A minibinder against 7,8-dihydroneopterin aldolase

The site on this 7,8-dihydroneopterin aldolase, from Bacteroidota, posed a problem of mixed chemistry. A short helical stretch carried glutamates and a lysine, while nearby loops offered nonpolar side chains among backbone groups able to form hydrogen bonds. A binder had to cover the greasy surfaces without stranding the polar groups between them.

Target sequence: MVTIKLKQLRFFAHHGLYEEERKVSNEFIVDLEVAFESSIAVIKKMNETINYIKLYELVKADMLQTTDLIETLAMKISNNIHESYPRVKKVSILITKKYPPVINFSGNVAVSYVKEY

Starting binder, 86 residues: MSRLERLVDRMLEILREAIRRAGPDEARVMRELRALVRELMREDISPEKRRRRASYAVNKVYHIARNNGFHAEAREVLRLYREAFE

Predicted starting complex, target first:
């Protein structure tokens, strides 16, 4: 099984339930793993693998669509990747929201989602 | 100067300095926050919405101040928030 990893993808977006989050962007970090089986002993051509630039574009499209819950966002990204690449067997995604809007909260909140297809 | 005005002025001072020090993406976010802070002075905002927006803005400005080493300023923003809304 081959796993393609996109690490520390950085986005500024408006995800969340607060009205103020629609006005002021938050920083989000996305870590993505996409796994597929290779029927070929050695991958040598682009059509034998999954183009990581296309994976990035799929993540970016969903990250630019304001979503109330990070859980929903993670699930949407995973399903959209599989829809575009049906050979994908597993998606693992971690979405970190930096500095959530809670007074005296000094940290980040993250959602991890793993889906097997 | 009202309690709210003191809070707003202090947050704007912090943001002005932080924007000068920030990279492009962070500065853009800080300018968005600056606009929200200025809106706190609008007369047509309900007291509940003003408090919620102020709480949100204070949280963001507090972390910006701390990340820039403005520790006294961060503490003062919390104090001014409490004076204005508690």
């Amino acid at each position: 099984m081959v796993t393609i990893k996109l690490k520390q993808l950085r986005f500024f977006a408006h995800h969340g339930l607060y009205e103020e989050e629609r006005k002021v962007s938050n920083e989000f970090i996305v870590d993505l793993e996409v796994a597929f089986e290779s029927s070929i002993a050695v991958i040598k051509k682009m059509n034998e693998t999954i183009n990581y630039i296309k994976l990035y574009e799929l993540v970016k499209a969903d990250m630019l669509q304001t979503t109330d819950l990070i859980e929903t966002l993670a699930m949407k990204i995973s399903n959209n990747i599989h829809e575009s690449y049906p050979r994908v067997k597993k998606v693992s995604i971690l979405i970190t929201k930096k500095y959530p809007p809670v007074i005296n909260f000094s940290g980040n909140v993250a959602v991890s989602y793993v889906k097997e297809y | 100067m009202s309690r709210l005005e003191r809070l707003v002025d202090r947050m704007l001072e912090i943001l002005r300095e932080a924007i000068r020090r920030a990279g492009p993406d962070e500065a853009r976010v800080m300018r968005e926050l600056r606009a929200l802070v200025r809106e706190l002075m609008r007369e047509d905002i309900s007291p509940e919405k003003r408090r919620r927006r102020a709480s949100y803005a204070v949280n963001k400005v507090y972390h910006i101040a701390r990340n820039n080493g403005f520790h006294a300023e961060a503490r003062e923003v919390l104090r001014l928030y409490r004076e204005a809304f508690e």

All structures and effects on binding described here came from a predictive model, and none was measured at the bench. A script chose the mutations, and each candidate was built on and compared with the best design so far, called the reference.

1. The first candidate carried Val29→Phe, Glu32→Tyr and Tyr56→Phe. In the starting binder, Val29 lay against target Phe12 and Ser25, Glu32 touched target Val24 and hydrogen-bonded to Ser25, and Tyr56 sat among target Glu20, Glu21, Val24 and Pro101. The result was a large predicted loss. No reliable arrangement of the complex emerged, possibly because the new rings on helix 2 crowded the target loop and removed hydrogen bonds to it.

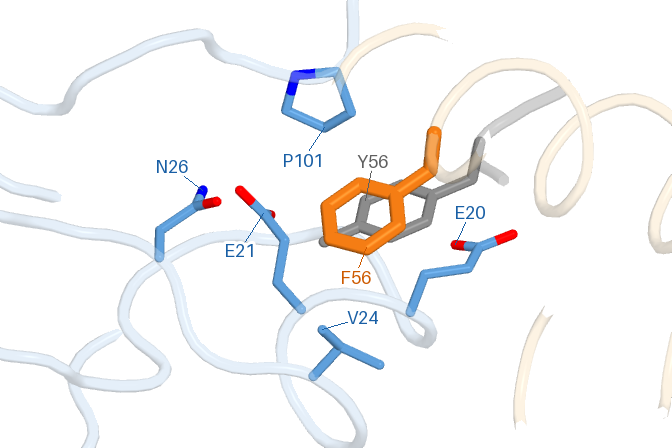
Binder Tyr56→Phe near target Glu20, Glu21, Val24 and Pro101, with the old side chain gray, the new one orange and target residues blue. In every panel, a dashed line is a polar contact in that particular model; a bond that most other predictions lack is treated as absent in the text.

2. Leu33→Val, Ser55→Tyr and Asn59→Glu came next. Leu33 had rested on target Val24, Ser55 had grazed target Ile103, and Asn59 had met target Pro101 and Ile103. A loss was predicted. Val33 kept its contact, and both Tyr55 and Glu59 bonded to the backbone of target Ile103. The cost of placing a carboxylate against target Val102 and Ile103 may have outweighed those bonds.

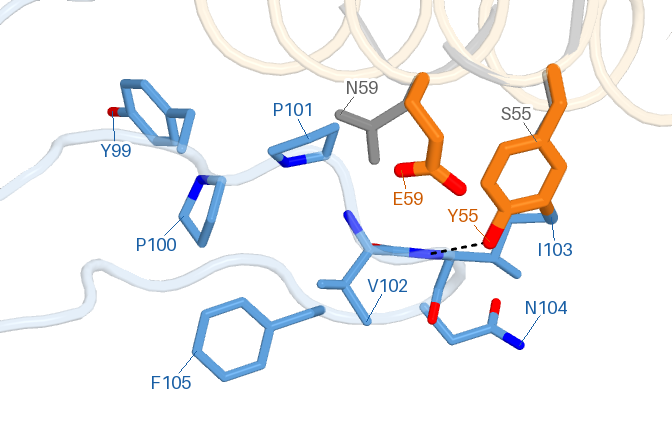
Binder Asn59→Glu and Ser55→Tyr beside the target loop from Tyr99 to Phe105.

3. Arg28→Met, Glu32→Phe and Lys60→Ile replaced, respectively, a marginal neighbor of target Phe12, the partner of target Ser25, and a lysine bonded to target Asn26 and the Tyr99 backbone. The predicted loss was large, and the binder could not be placed with confidence. Neither Phe32 nor Ile60 could reproduce the former hydrogen bonds, a plausible cause.

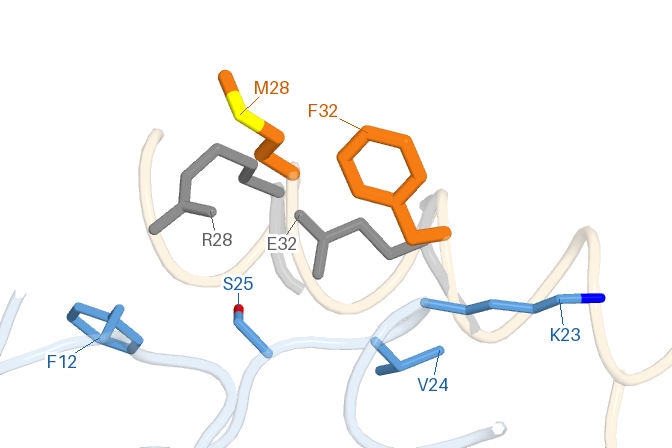
Binder Glu32→Phe and Arg28→Met with target Phe12, Lys23, Val24 and Ser25.

4. Lys60→Arg changed the same lysine, and Asn67→Asp a residue just within reach of target Tyr99. This pair brought a predicted gain and became the reference. Arg60 bonded to the backbone of target Ser25 while lying against Tyr99, and Asp67 hydrogen-bonded to that tyrosine. Arginine's long reach and flat end probably helped it span both target loops, although either mutation could have supplied the benefit.

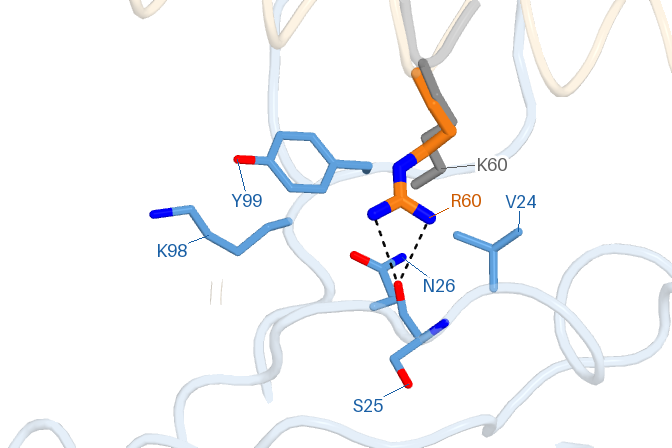
Binder Lys60→Arg among target Ser25, Asn26 and Tyr99.

5. Tyr56→Phe removed the hydroxyl from the ring seated between target Val24 and Pro101, and Val58→Ala shortened a side chain that skimmed target Ile103. A gain was predicted, and both mutations were carried forward. The contacts were essentially unchanged, so perhaps the hydroxyl had been partly buried without a good partner. The outcome also suggested that the helix 2 mutations had been the trouble in candidate 1.

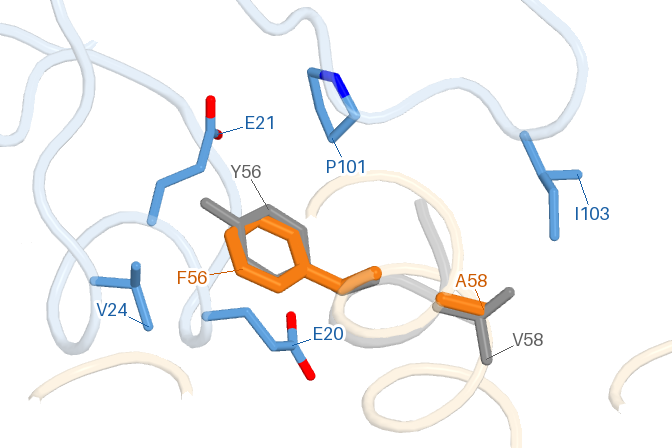
Binder Tyr56→Phe and Val58→Ala with target Glu20, Glu21, Val24, Pro101 and Ile103.

6. Glu32→Phe was paired with Arg66→Ser. The glutamate had held both the side chain and backbone of target Ser25, whereas the arginine had only brushed target Ser106. The candidate showed a predicted loss. Phe32 scarcely reached target Lys23 and Val24, Ser66 found no lasting partner, and binder Val29 and Leu33 lost contacts with the Val24–Ser25 loop. The glutamate's hydrogen bonds had probably kept helix 2 seated.

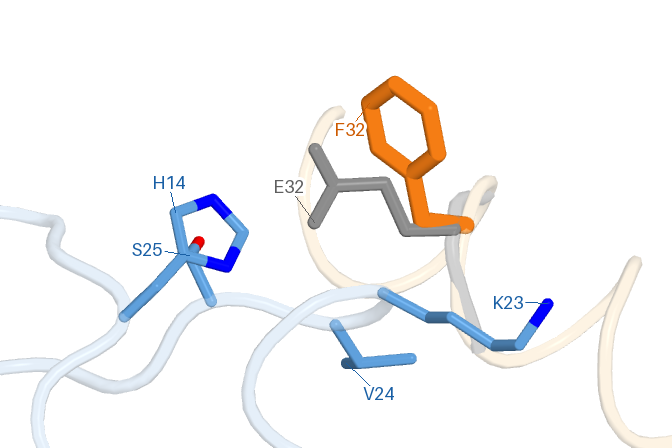
Binder Glu32→Phe opposite target Lys23, Val24 and Ser25.

7. Glu32→Ile and Arg66→Gln altered the same neighbors of target Ser25 and Ser106, while Phe56→Arg replaced the ring on target Val24 and Pro101. A large predicted loss followed, with no dependable binding geometry. A charge in the ring's largely nonpolar seat may have compounded the removal of Glu32.

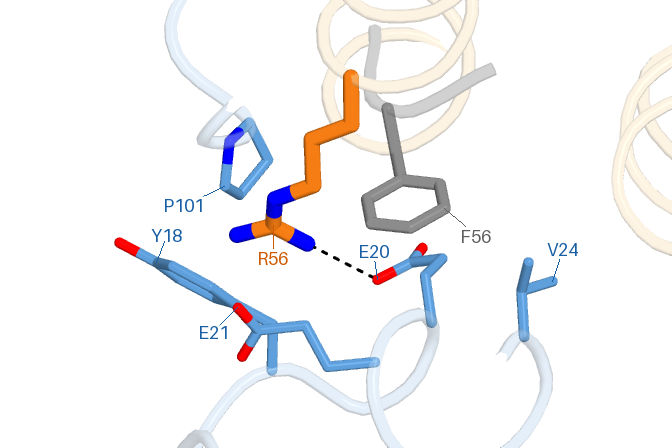
Binder Phe56→Arg amid target Glu20, Glu21, Val24 and Pro101.

8. This candidate combined Leu36→Tyr, Asp67→Asn and Arg82→His. Leu36 had touched target Val24, Asp67 had bonded to target Tyr99, and Arg82 had lain at the edge of target Asn104. Together they gave a predicted loss. Tyr36 spread over target Glu20, Lys23 and Val24, Asn67 kept its bond, and His82 bonded to target Asn104. However, binder Glu32 and Arg53 no longer rested on target Val24 and Glu20, suggesting that the larger ring displaced its neighbors.

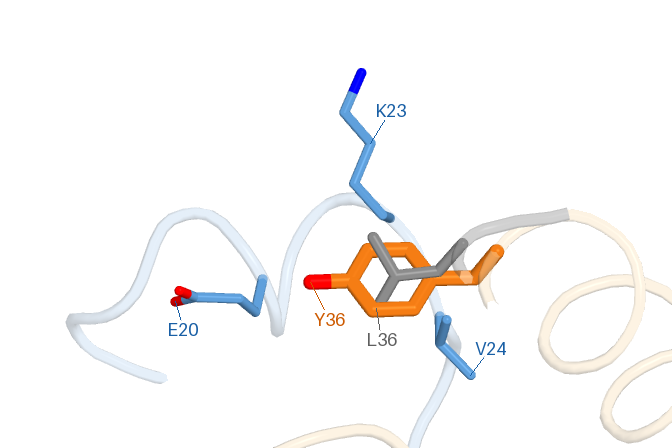
Binder Leu36→Tyr beside target Glu20, Lys23 and Val24.

9. Glu32→Ser and Leu33→Tyr changed adjacent residues that both lay on target Val24. The model predicted a large loss. Ser32 still bonded to the backbone of target Ser25, though not its side chain, and Tyr33 bonded to target Asn26. Farther away, binder Arg60 and His63 lost their bonds to the target backbone and Asn59 left target Ile103, as though a local change had shifted helix 3.

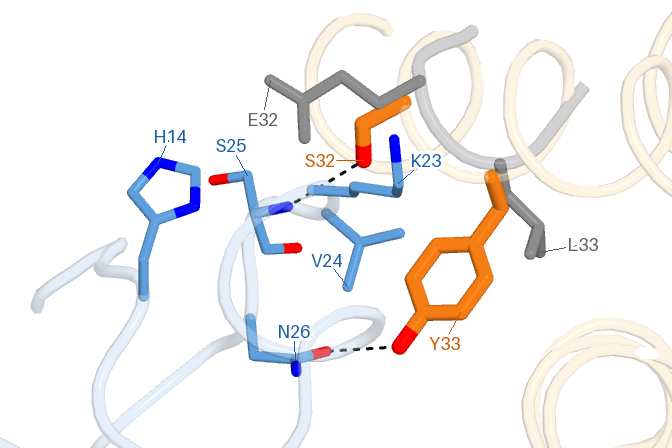
Binder Glu32→Ser and Leu33→Tyr near target Val24, Ser25 and Asn26.

10. Of the residues changed by Met11→Ser, Ile64→Val and Leu78→Ile, only Leu78 had steadily touched the target, at Ile103. The outcome was a predicted gain, and all three mutations entered the reference. Ile78 covered target Asn104 as well as Ile103, so its branching may have suited the loop better. Any contribution from Ser11 or Val64, still away from the interface, could not be read from the contacts.

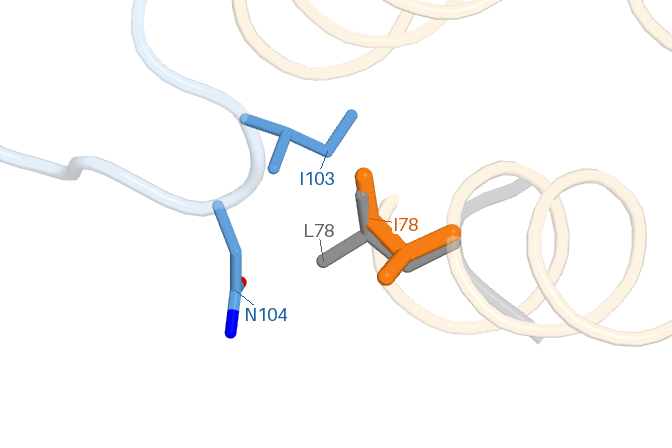
Binder Leu78→Ile with target Ile103 and Asn104.

11. Phe56→Tyr, Arg60→Lys and Asp67→Asn restored starting residues at the ring on target Pro101 and at both partners of target Tyr99. They produced a large predicted loss. Tyr56 and Lys60 resumed their original contacts and Asn67 bonded to target Tyr99, but binder Ile78 slipped off target Asn104. The result agreed with candidates 4 and 5 without separating the three positions.

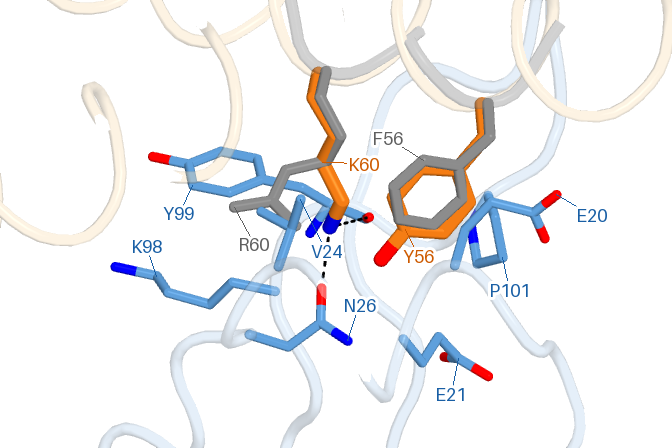
Binder Phe56→Tyr and Arg60→Lys with target Val24, Asn26, Tyr99 and Pro101.

12. Arg52→Gln accompanied the reversions Ala58→Val and Val64→Ile. In the reference, Arg52 and Ala58 made glancing contact with target Glu20 and Ile103, respectively, and Val64 had no steady partner. A predicted loss resulted, although Gln52 bonded to target Glu20 and binder Lys49 paired with target Glu19. The contacts did not explain it. Val58 and Ile64 stayed off the target, and their extra bulk may have affected the binder's own packing.

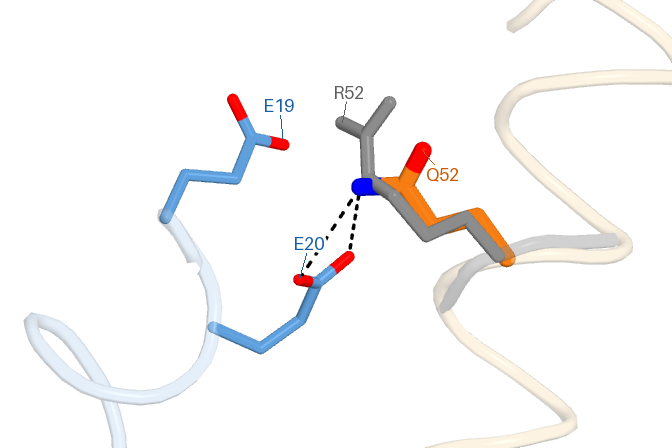
Binder Arg52→Gln near target Glu19 and Glu20.

13. Leu33→Trp, Ser55→Ile and Arg82→Gln replaced residues then in faint contact with target Val24, Ile103 and Asn104, respectively. The predicted loss was large. Ile55 settled on target Pro101 and Ile103, but Trp33 and Gln82 engaged nothing consistently. Binder Val29 lost its packing, and binder Asp25 took over from Glu26 at target Arg10, suggesting that the bulky indole had moved helix 2.

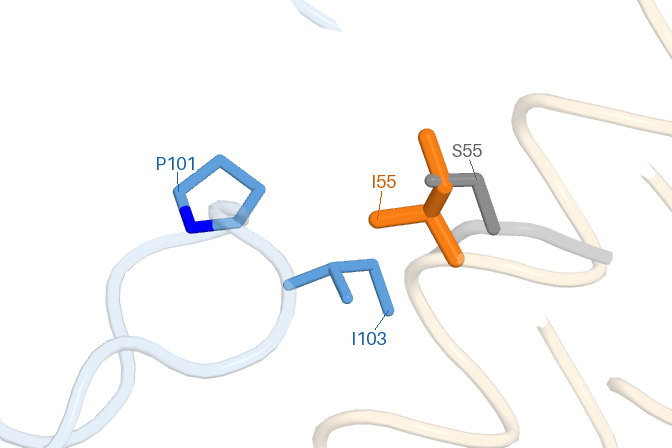
Binder Ser55→Ile beside target Pro101 and Ile103.

14. Glu32→Ile, Glu39→Met and Ile78→Phe altered the hydrogen-bond partner of target Ser25, the salt-bridge partner of target Lys23, and the cover for target Ile103 and Asn104. This set incurred a large predicted loss and yielded no trustworthy complex. Removing both polar anchors from helix 2 was a likely cause, and the effect of Phe78 remained unresolved.

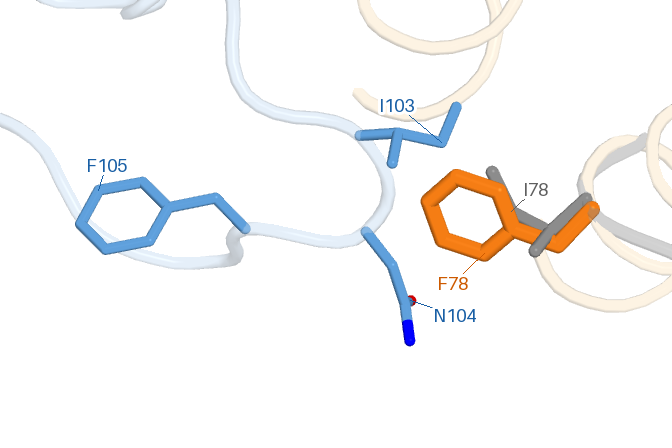
Binder Ile78→Phe, overlaid on the reference's pose, with target Ile103, Asn104 and Phe105.

15. The mutations were Asp25→Ser, Asn59→Asp and Arg66→Glu. Binder Asp25 lay on target Phe12, and by now Asn59 and Arg66 bonded to the backbones of target Pro100 and Ser106, respectively. The prediction was a loss. The new serine kept its contact and Asp59 still touched target Ile103, but both backbone bonds vanished, probably because carboxylates cannot donate hydrogen bonds to carbonyl oxygens.

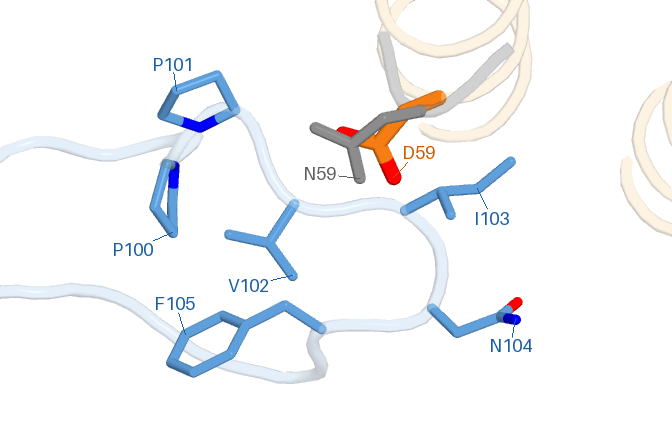
Binder Asn59→Asp along the target loop from Pro100 to Phe105.

16. Arg52→Gln, at the fringe of target Glu20, returned with His63→Asn. The histidine had lain against target Tyr99 and Ser106 and bonded to the Phe105 backbone. Predicted binding was about unchanged. Asn63 retained only target Tyr99, and helix 4 lost some packing. New contacts may have compensated: binder Gln52, Lys49 and Tyr62 engaged target Glu20, Glu19 and Asn104, respectively.

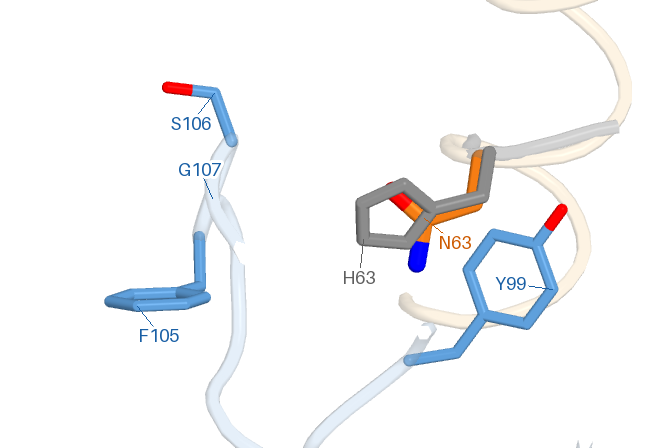
Binder His63→Asn with target Tyr99, Phe105, Ser106 and Gly107.

17. Arg53→Lys, Ser55→Arg and Ile78→Leu were made together. Arg53 had formed a salt bridge with target Glu19 and leaned on Glu20, while the other two bordered target Ile103. Neither a clear gain nor a clear loss was predicted. Lys53 gave up the bridge and Leu78 the contact with target Asn104, but Arg55 lay along target Ile103, perhaps balancing the exchange.

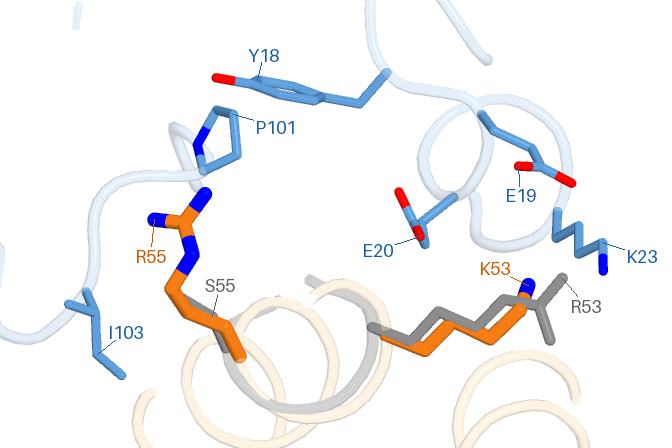
Binder Arg53→Lys and Ser55→Arg with target Glu19, Glu20, Lys23 and Ile103.

18. Val29→Thr introduced a hydroxyl beside target Phe12 and Ser25, and Arg53→Asn shortened the partner of target Glu19. Predicted binding stayed roughly level. Thr29 traded packing for a hydrogen bond to target Ser25, and Asn53 hardly reached target Glu20. Neighbors apparently filled in, with binder Glu26 covering target Phe12 and binder Lys49 pairing with target Glu19.

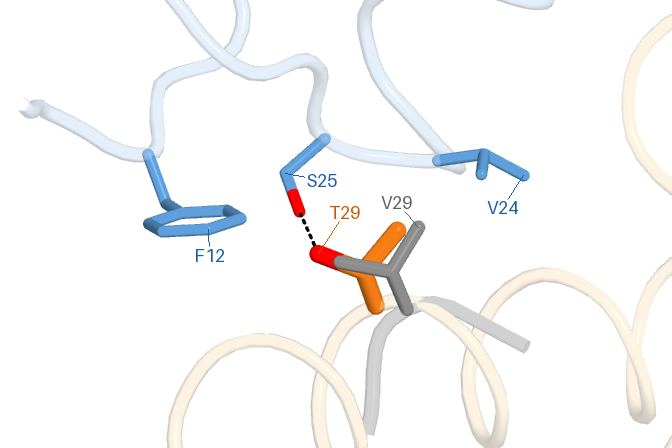
Binder Val29→Thr near target Phe12, Val24 and Ser25.

The best design overall was candidate 10, which carried Met11→Ser, Tyr56→Phe, Val58→Ala, Lys60→Arg, Ile64→Val, Asn67→Asp and Leu78→Ile. It showed a large predicted gain over the start, and its interface was modelled with confidence.

Final sequence: MSRLERLVDRSLEILREAIRRAGPDEARVMRELRALVRELMREDISPEKRRRRASFAANRVYHVARDNGFHAEAREVIRLYREAFE

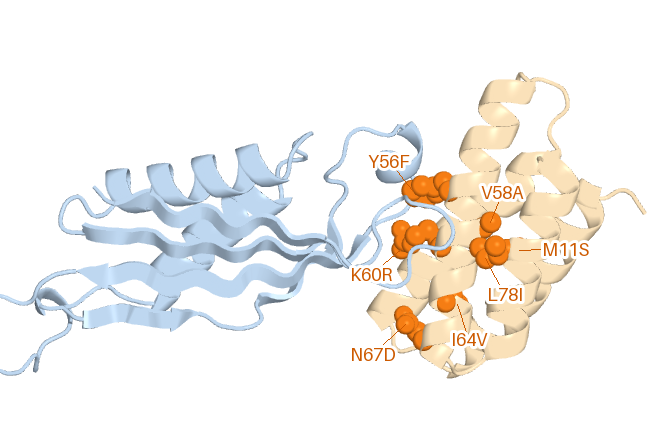
The whole final complex, with the target pale blue, the binder pale orange and side chains that differ from the start shown as orange spheres.

The predictions favored a binder that held both target loops through close packing and hydrogen bonds, many of them to backbone. On helix 2, this meant Glu32 against target Ser25, leucines at 33 and 36 near target Val24, and glutamates at 26 and 39 facing target Arg10 and Lys23. On helix 3, it meant a plain aromatic ring at 56 between target Val24 and Pro101, Arg60 and Asp67 around target Tyr99, and hydrogen-bond donors at 59 and 66. An aliphatic residue at 78, with binder Tyr81, covered target Ile103, and smaller side chains appeared preferable at 58 and 64. Binder positions 29, 52, 53, 55 and 63 tolerated some substitutions, apparently where other contacts compensated.

The predictions disfavored every candidate that replaced binder Glu32 or Leu33, added an aromatic ring to helix 2, or put an acid at 59. Because mutations always came in groups, these preferences were inferred from patterns across candidates. Across those candidates, a new contact seldom brought a predicted gain when established ones were lost in exchange.